Scientist: The target is a glycerophosphoryl diester phosphodiesterase from Gammaproteobacteria.

Target sequence: MVAHRGASADAPENTIAAFNSAWEQGADVIEGDFQLTSDGHIVCIHDQDTLRVSGTRLIVKESTLEELKQLDMGWYFHNKSFDEKIPTIQQVFATISDNKKILVEVKCGVEILPVLMQQIQMSNLDLSQIGIIAFDQEVIKQCKLIEPRLIALWLNDFNTINDIGFIISTLLDIKADGLLSNNTTSEQLRNEVIKQGLIYNIWASDDIDTIGI

Starting nanobody, numbered sequentially along the chain: QVQLVESGGGSVQAGGSLRLSCAASGYTGSFYFDGWFRQAPGKEREGVAALRSEAGSTYYADSVKGRFTVSLDNAKNTVYLQMNSLKPEDTALYYCAAELDRYLVSSGSDDNVYWGQGTQVTVSA

Predicted structure:
Amino acid sequence: MVAHRGASADAPENTIAAFNSAWEQGADVIEGDFQLTSDGHIVCIHDQDTLRVSGTRLIVKESTLEELKQLDMGWYFHNKSFDEKIPTIQQVFATISDNKKILVEVKCGVEILPVLMQQIQMSNLDLSQIGIIAFDQEVIKQCKLIEPRLIALWLNDFNTINDIGFIISTLLDIKADGLLSNNTTSEQLRNEVIKQGLIYNIWASDDIDTIGI
Amino acid sequence: QVQLVESGGGSVQAGGSLRLSCAASGYTGSFYFDGWFRQAPGKEREGVAALRSEAGSTYYADSVKGRFTVSLDNAKNTVYLQMNSLKPEDTALYYCAAELDRYLVSSGSDDNVYWGQGTQVTVSA
């Protein structure tokens, strides 16, 4: 069971409350969206600015952590039990116990990677607990160059890309461990991805395969 | 193909009322409306009213609380903003936002948040 932006039906998306709720509900994996601030912190937020979730617009890559921490990230979800600040990736990692995993969706470019690798190293998590996902092929490629042991999956709508040969050659070129898609893909694409020994639409380690997401 | 289209804006005198609509189309899956936002001249865009239809929860900026009401018509895939007791300070371009497939993991909709083009509201003294 994978919780997209945490238990986002029950708590504000991409908040500590949402991630803790996901763990309490028995999630095996959480997914969160991560971006780099102007002063070099990695924060958990989907949009390029804070408007939709906080009601106040700050552009994430142009704002410091201190500025972002002033906002109520549960404004759109407002429930007095959820006075939530924007999390750092360190705070999100701290919610993850043994046997639990995170999909880190990178929402910006490769500039996040030096800090991301440092934060992973400083965490109590095994590399096997962390998967990187991104639409940006260069993020996937550079992630694998820096740390080949870290699972990295190319994220896309593969129903729109209708050239299986192109998809497979791209996965191999960027050294991705596999792909994640928003919808069911053709059986032929699935078979070719699996034939190459790559991950298809699921985290191919331990318990996540048994869920069948 | 996904579109959010606002309508119902216009000019009104202070104390008047307007009803804005935001209609969503172009997707066969679920739309989840986030609510209404506005941008006054020379100001940053700000939240006006937030909606969480699953819980029946609504939120309002302090400056509009008691005067504005957000509502949803699922049958028409449309969210509304009823604006009463309008003030010159409410003059702004009003936008709605919605999400597709809010609860699906890595749906390939990394751009799953959509904004309308906005509808102008002008309140004269």

Colleague: All structures and outcomes here come from computation, not from experimental measurement.

Scientist: What happens with Y59W, R102H and S106D in the nanobody?

Colleague: That design ranks worse than the start. In CDR2, the binder's Tyr59 lies against target Phe77, His78 and Asn79, hydrogen bonding to the backbone of the latter two. In CDR3, its Arg102 makes a backbone hydrogen bond to target His4. The variant has no reliable placement, so its contacts cannot explain the loss.

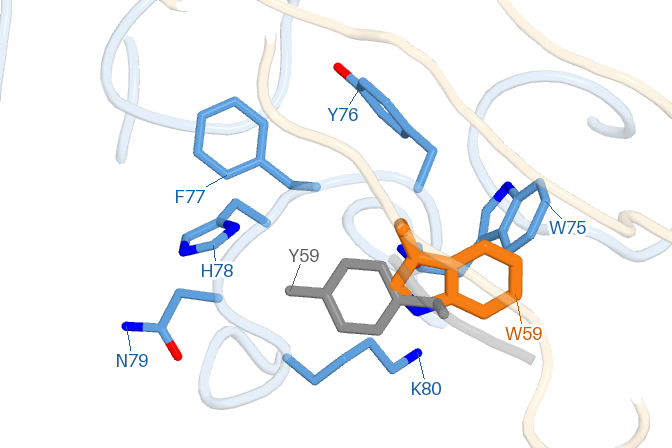
Y59W beside target Phe77, His78 and Asn79, with the old side chain gray, the new one orange and target residues blue. In every panel, a dashed line is a polar contact in that particular model; a bond that most other predictions lack is treated as absent in the text.

Scientist: And A50R, Y103F, S107D and D110G?

Colleague: A predicted loss, again with an uncertain binding position. Arginine may crowd target Trp75 and Tyr76, where the binder's small Ala50 sits, and glycine cannot keep the salt bridge from binder Asp110 to target Lys107.

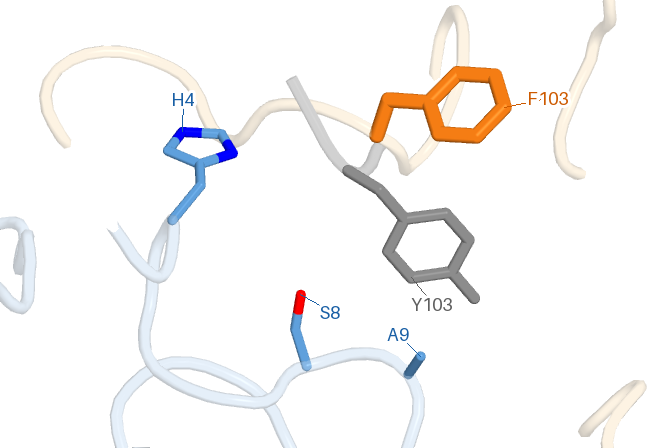
Y103F, overlaid on the earlier pose, near target His4, Ser8 and Ala9.

Scientist: How about D34N, A50G and S107W?

Colleague: The calculation disfavors them and finds no dependable pose. The binder's Asp34, in CDR1, originally rests against target Arg52. This design removes that charge, strips the methyl from binder Ala50 and adds bulk at a position without stable contacts. Any of these could matter.

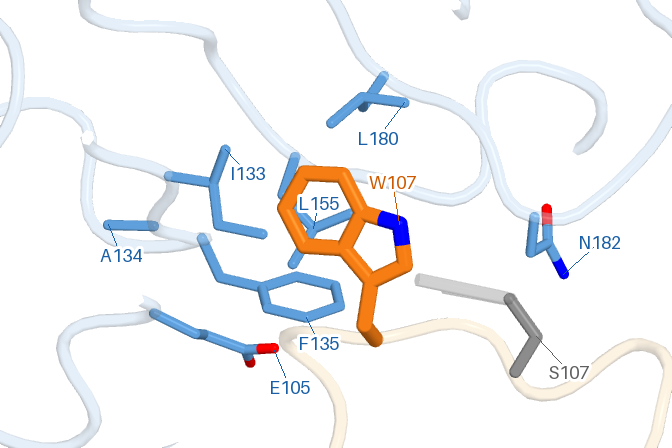
S107W, overlaid on the earlier pose, near target Phe135, Leu155 and Asn182.

Scientist: What do A50Q, R52K, E99R and V105T give?

Colleague: They come out behind in the prediction, without a trustworthy structure. The binder's Glu99 forms salt bridges with target Arg5 and Arg52, so reversing its charge plausibly brings repulsion, though that substitution is not isolated.

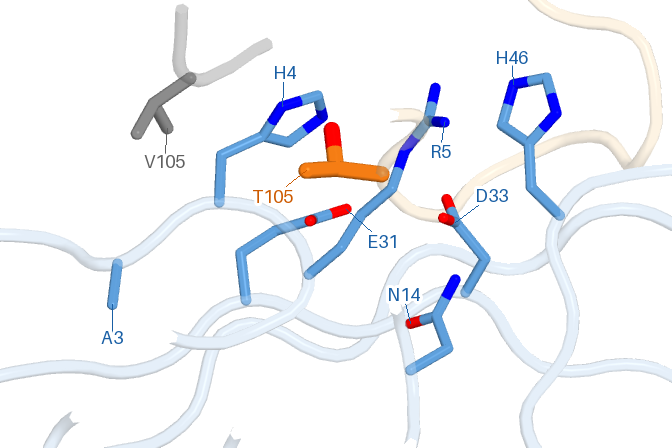
V105T, overlaid on the earlier pose, near target His4, Arg5 and His46.

Scientist: Take Y59K, S107R, N112P and V113L.

Colleague: That set is computed to be unfavorable, so the start remains the working design. Lysine lacks the ring that binder Tyr59 lays against the target loop, and proline cannot reproduce the side-chain hydrogen bonding of binder Asn112, which reaches target Arg5. The pose is too uncertain to say more.

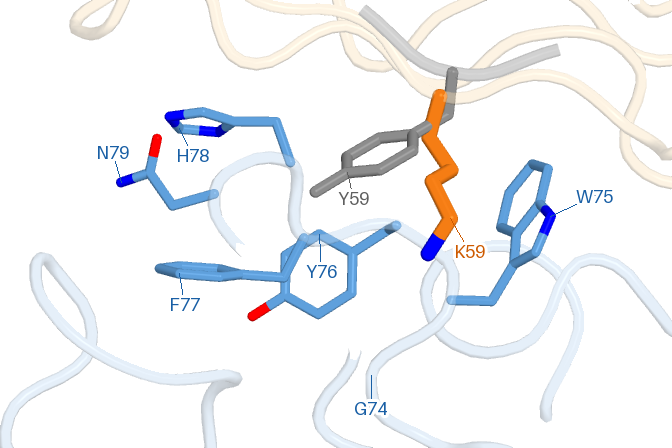
Y59K beside target Phe77, His78 and Asn79.

Scientist: What about D34N, R52D, Y59N and V113I?

Colleague: A large predicted gain, and this becomes the working design. The binder's Asn59 hydrogen bonds to the backbone of target Trp75, replacing the tyrosine's bonds further along that loop. Binder Asn34 and Ile113 keep their predecessors' contact with target Arg52. Binder Asp52 only grazes target His78, giving up the arginine's contacts with target Ala9 and Phe77.

Other contacts disappear too, including the salt bridge from binder Glu99 to target Arg52, so contacts alone don't account for the gain. Smaller CDR2 side chains may let the nanobody seat better.

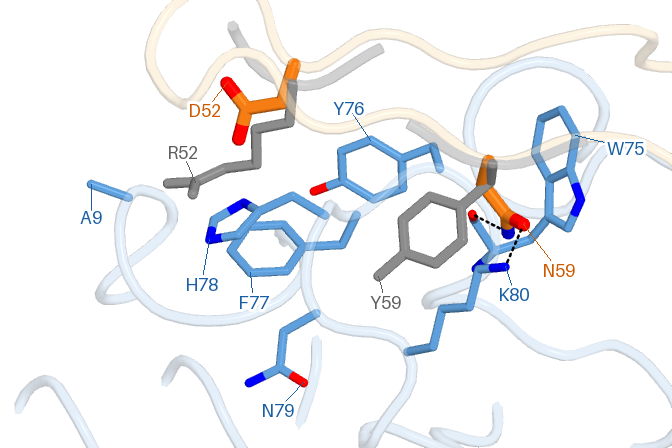
Y59N and R52D with target Ala9, Trp75, Phe77 and His78.

Scientist: From there, N34R, Y103N, D110N and D111G?

Colleague: This ranks worse. Binder position 34 leaves target Arg52, as might be expected of another arginine, while positions 103 and 110 lose target Ser205 and Phe135, respectively. New contacts with target Ser8 and Tyr76, and the restored salt bridge to target Arg52, apparently don't compensate.

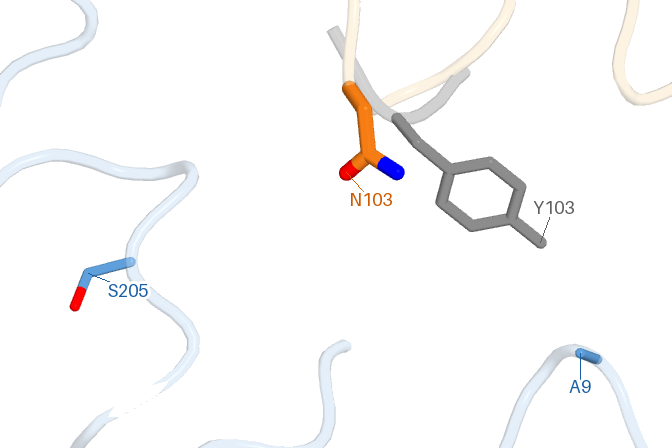
Y103N near target Ala9 and Ser205.

Scientist: What is the effect of G108R with I113E?

Colleague: The calculation strongly disfavors the pair. Binder Arg108 reaches target Phe135, but binder Glu113 trades the isoleucine's contact with target Arg52 for a place near the negatively charged target Asp47. That repulsion may contribute, and the whole pose moves.

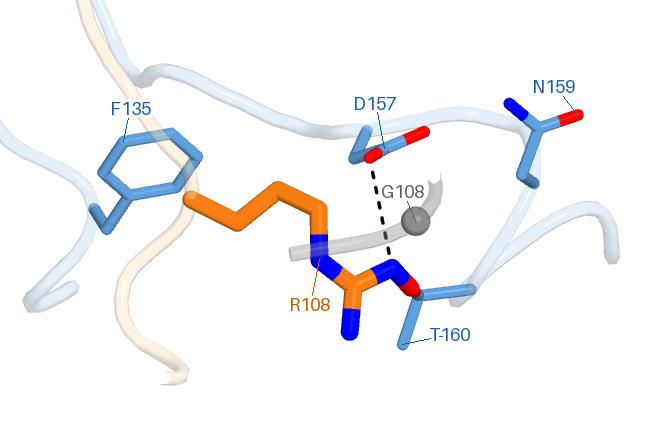
G108R near target Phe135 and Asp157, with the old binder overlaid on the new pose.

Scientist: And S57T, R102Y, G108K and D110E?

Colleague: They come out behind in the prediction. In a shifted pose, binder Tyr102 gains packing and a hydrogen bond with target Trp203, and binder Thr57 stays against target His78. However, the binder's Lys108 finds no lasting partner, and its Glu110 loses the aspartate's contact with target Phe135.

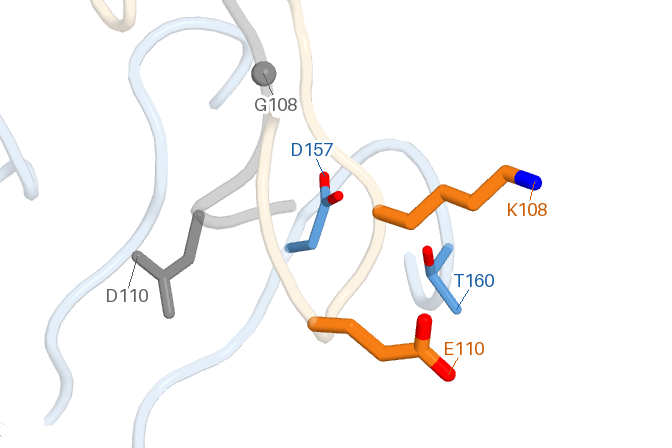
D110E and G108K with target Asp157 and Thr160, the old binder overlaid on the new pose.

Scientist: How do A55S, T58I and S107G fare?

Colleague: They are computed to be favorable, and all three enter the working design. Binder Ser55 settles against target Phe77, where the alanine only brushed target His78, and binder Ile58 remains peripheral. Binder Gly107 makes a backbone hydrogen bond to target Asp157, where the serine had no stable contact. Glycine's flexibility may help CDR3 reach it.

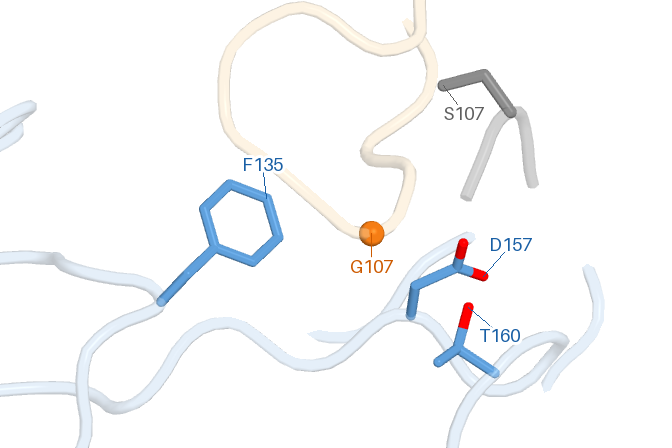
S107G near target Phe135 and Asp157, with the old binder overlaid on the new pose.

Scientist: What about S57V, N59H and D110N?

Colleague: A large predicted loss. Binder His59 touches target Trp75 and His78 but lacks the asparagine's hydrogen bond to the target backbone. Binder Val57 exchanges target Phe77 for Asn79, while binder Asn110 picks up target Phe135. The added packing seems a poor substitute for the original fit along this loop.

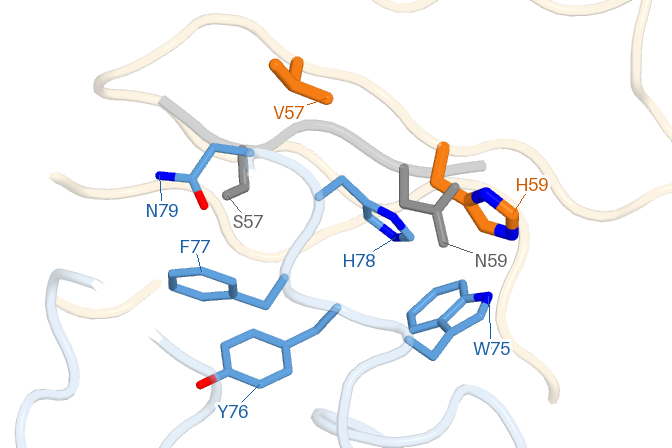
N59H and S57V beside target Trp75, Phe77, His78 and Asn79.

Scientist: And E54R with Y103F?

Colleague: The pair ranks better and joins the working design. The pose shifts, and binder position 103 moves from target His4 to nestle among target Phe135, Asn156, Ser181, Asn182 and Trp203, with a backbone hydrogen bond to that Asn182. Without a hydroxyl to satisfy, the ring may be easier to bury there.

Binder Arg54 forms a salt bridge with target Asp206, despite lying near target Arg5, whereas the glutamate only skimmed target Ala9. Binder Arg102 also gains a salt bridge to target Glu105. Neither substitution can take sole credit, and Y103F appeared earlier in a design that ranked worse.

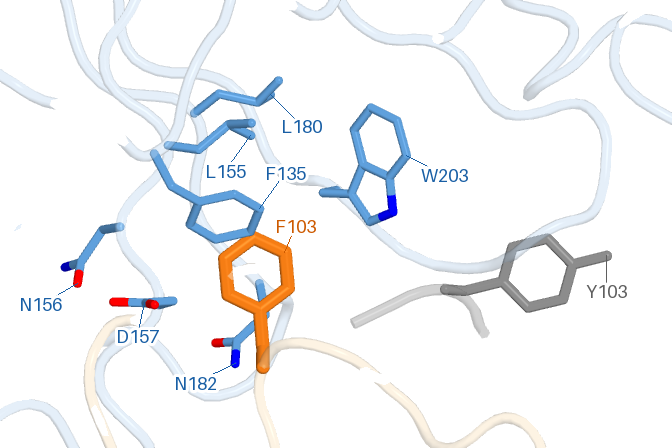
Y103F among target Phe135, Asn156, Asn182 and Trp203, with the old binder overlaid on the new pose.

Scientist: What do S57N, R102Y and D110E do on that background?

Colleague: They come out far behind in the prediction. Binder Tyr102 lies against target His4 and Trp203 but cannot keep the arginine's salt bridge to target Glu105. Binder positions 102 and 110 both lose target Phe135, and binder Asn57 loses target Phe77. Contacts thus erode in both CDR2 and CDR3.

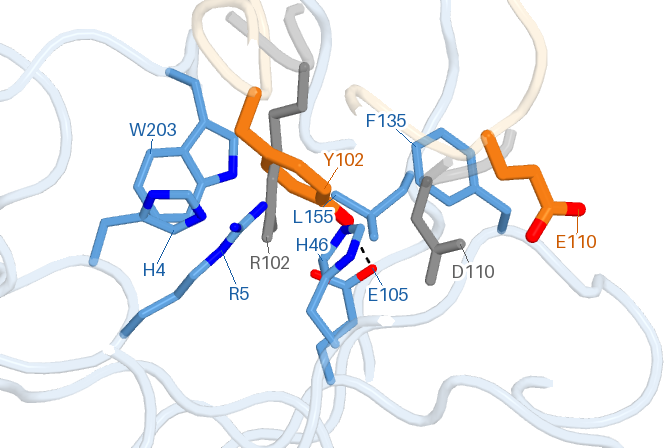
R102Y and D110E near target Glu105, Phe135 and Trp203, with the old binder overlaid on the new pose.

Scientist: How about N34K and S55A?

Colleague: These are computed to be strongly unfavorable. Binder Lys34 gains a salt bridge to target Asp209 but remains against the like-charged target Arg52. The pose changes, and binder positions 52, 55 and 57 lose their hold on target Tyr76 or Phe77. A new salt bridge seems unable to offset a disturbed fit.

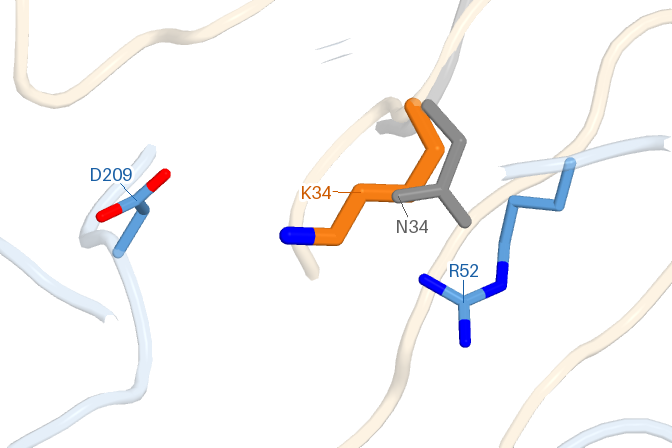
N34K with target Arg52 and Asp209.

Scientist: And E99Q, S106E, G108K and D110E?

Colleague: The calculation disfavors them. Neutral binder Gln99 escapes repulsion from target Glu13 but forfeits the salt bridge to target Arg5. Binder Lys108 loses the glycine's backbone hydrogen bond to target Asp157, and binder Glu106 hardly engages. Although binder Glu110 adds a backbone hydrogen bond to target Lys107, binder Phe103 slips from target Phe135 and Asn156.

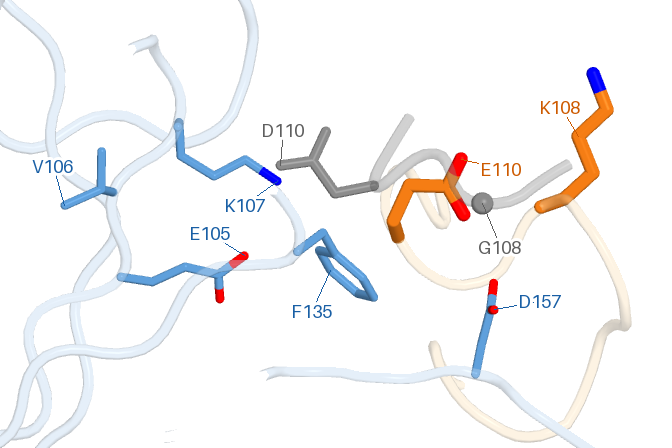
D110E and G108K near target Lys107, Phe135 and Asp157.

Scientist: What happens with F103L, L104S, N112L and I113Y?

Colleague: That design ranks far worse. The pose shifts, binder Leu103 retains none of the phenylalanine's contacts, and binder Ser104 is also disengaged. Binder Leu112 loses the asparagine's hydrogen bond to target His46. Binder Tyr113 adds hydrogen bonds to target Arg5 and Arg52, apparently too little to make up the difference.

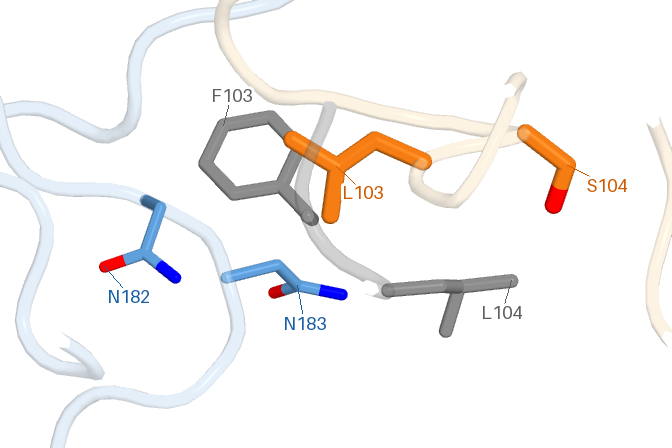
F103L and L104S near target Asn182 and Asn183, with the old binder overlaid on the new pose.

Scientist: Which design is best overall?

Colleague: The one carrying D34N, R52D, E54R, A55S, T58I, Y59N, Y103F, S107G and V113I. It ranks far better than the start, with a confidently predicted interface.

Final sequence: QVQLVESGGGSVQAGGSLRLSCAASGYTGSFYFNGWFRQAPGKEREGVAALDSRSGSINYADSVKGRFTVSLDNAKNTVYLQMNSLKPEDTALYYCAAELDRFLVSGGSDDNIYWGQGTQVTVSA

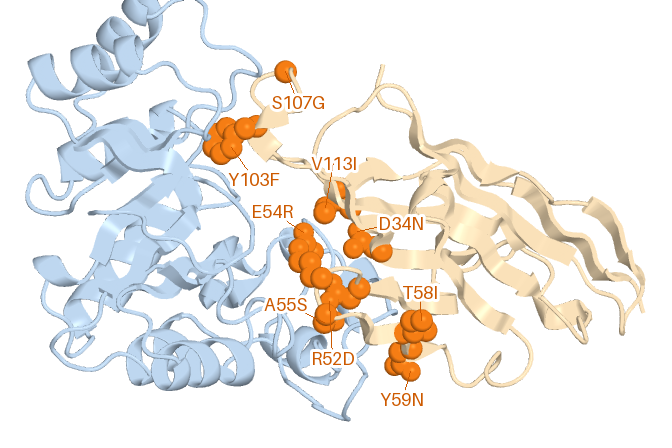
The final complex, with the target pale blue, the binder pale orange and side chains that differ from the start as orange spheres.

Scientist: So what does this target want from a binder?

Colleague: The predictions favor three regions of contact, though grouped substitutions leave individual preferences tentative. Along the target's loop from Trp75 to His78, they favor compact binder residues: Ala50, Asp52, Ser55, Ser57 and a hydrogen-bonding Asn59.

Around target Phe135 and Trp203, they favor the binder's aromatic Phe103, supported by Asp110 and by flexible Gly107 and Gly108 near target Asp157. Binder Arg54, Glu99 and Arg102 supply charges complementary to target Asp206, Arg5 and Glu105, respectively.

Around target His46, Leu51 and Arg52, they favor neutral Asn34, hydrogen-bonding Asn112 and hydrophobic Ile113 on the binder. Its framework contributes Phe37, Arg45 and Trp115 against target Leu51, a salt bridge from Glu44 to target Arg57, and a backbone hydrogen bond from Gly47 to target Gly55.

On the binder, the predictions argue against positive charge at 34 or 108, bulky residues at 59, an acid at 113, losing the acid at 99, and replacing the ring at 103. An extra salt bridge or hydrogen bond is repeatedly not enough when the surrounding contacts give way.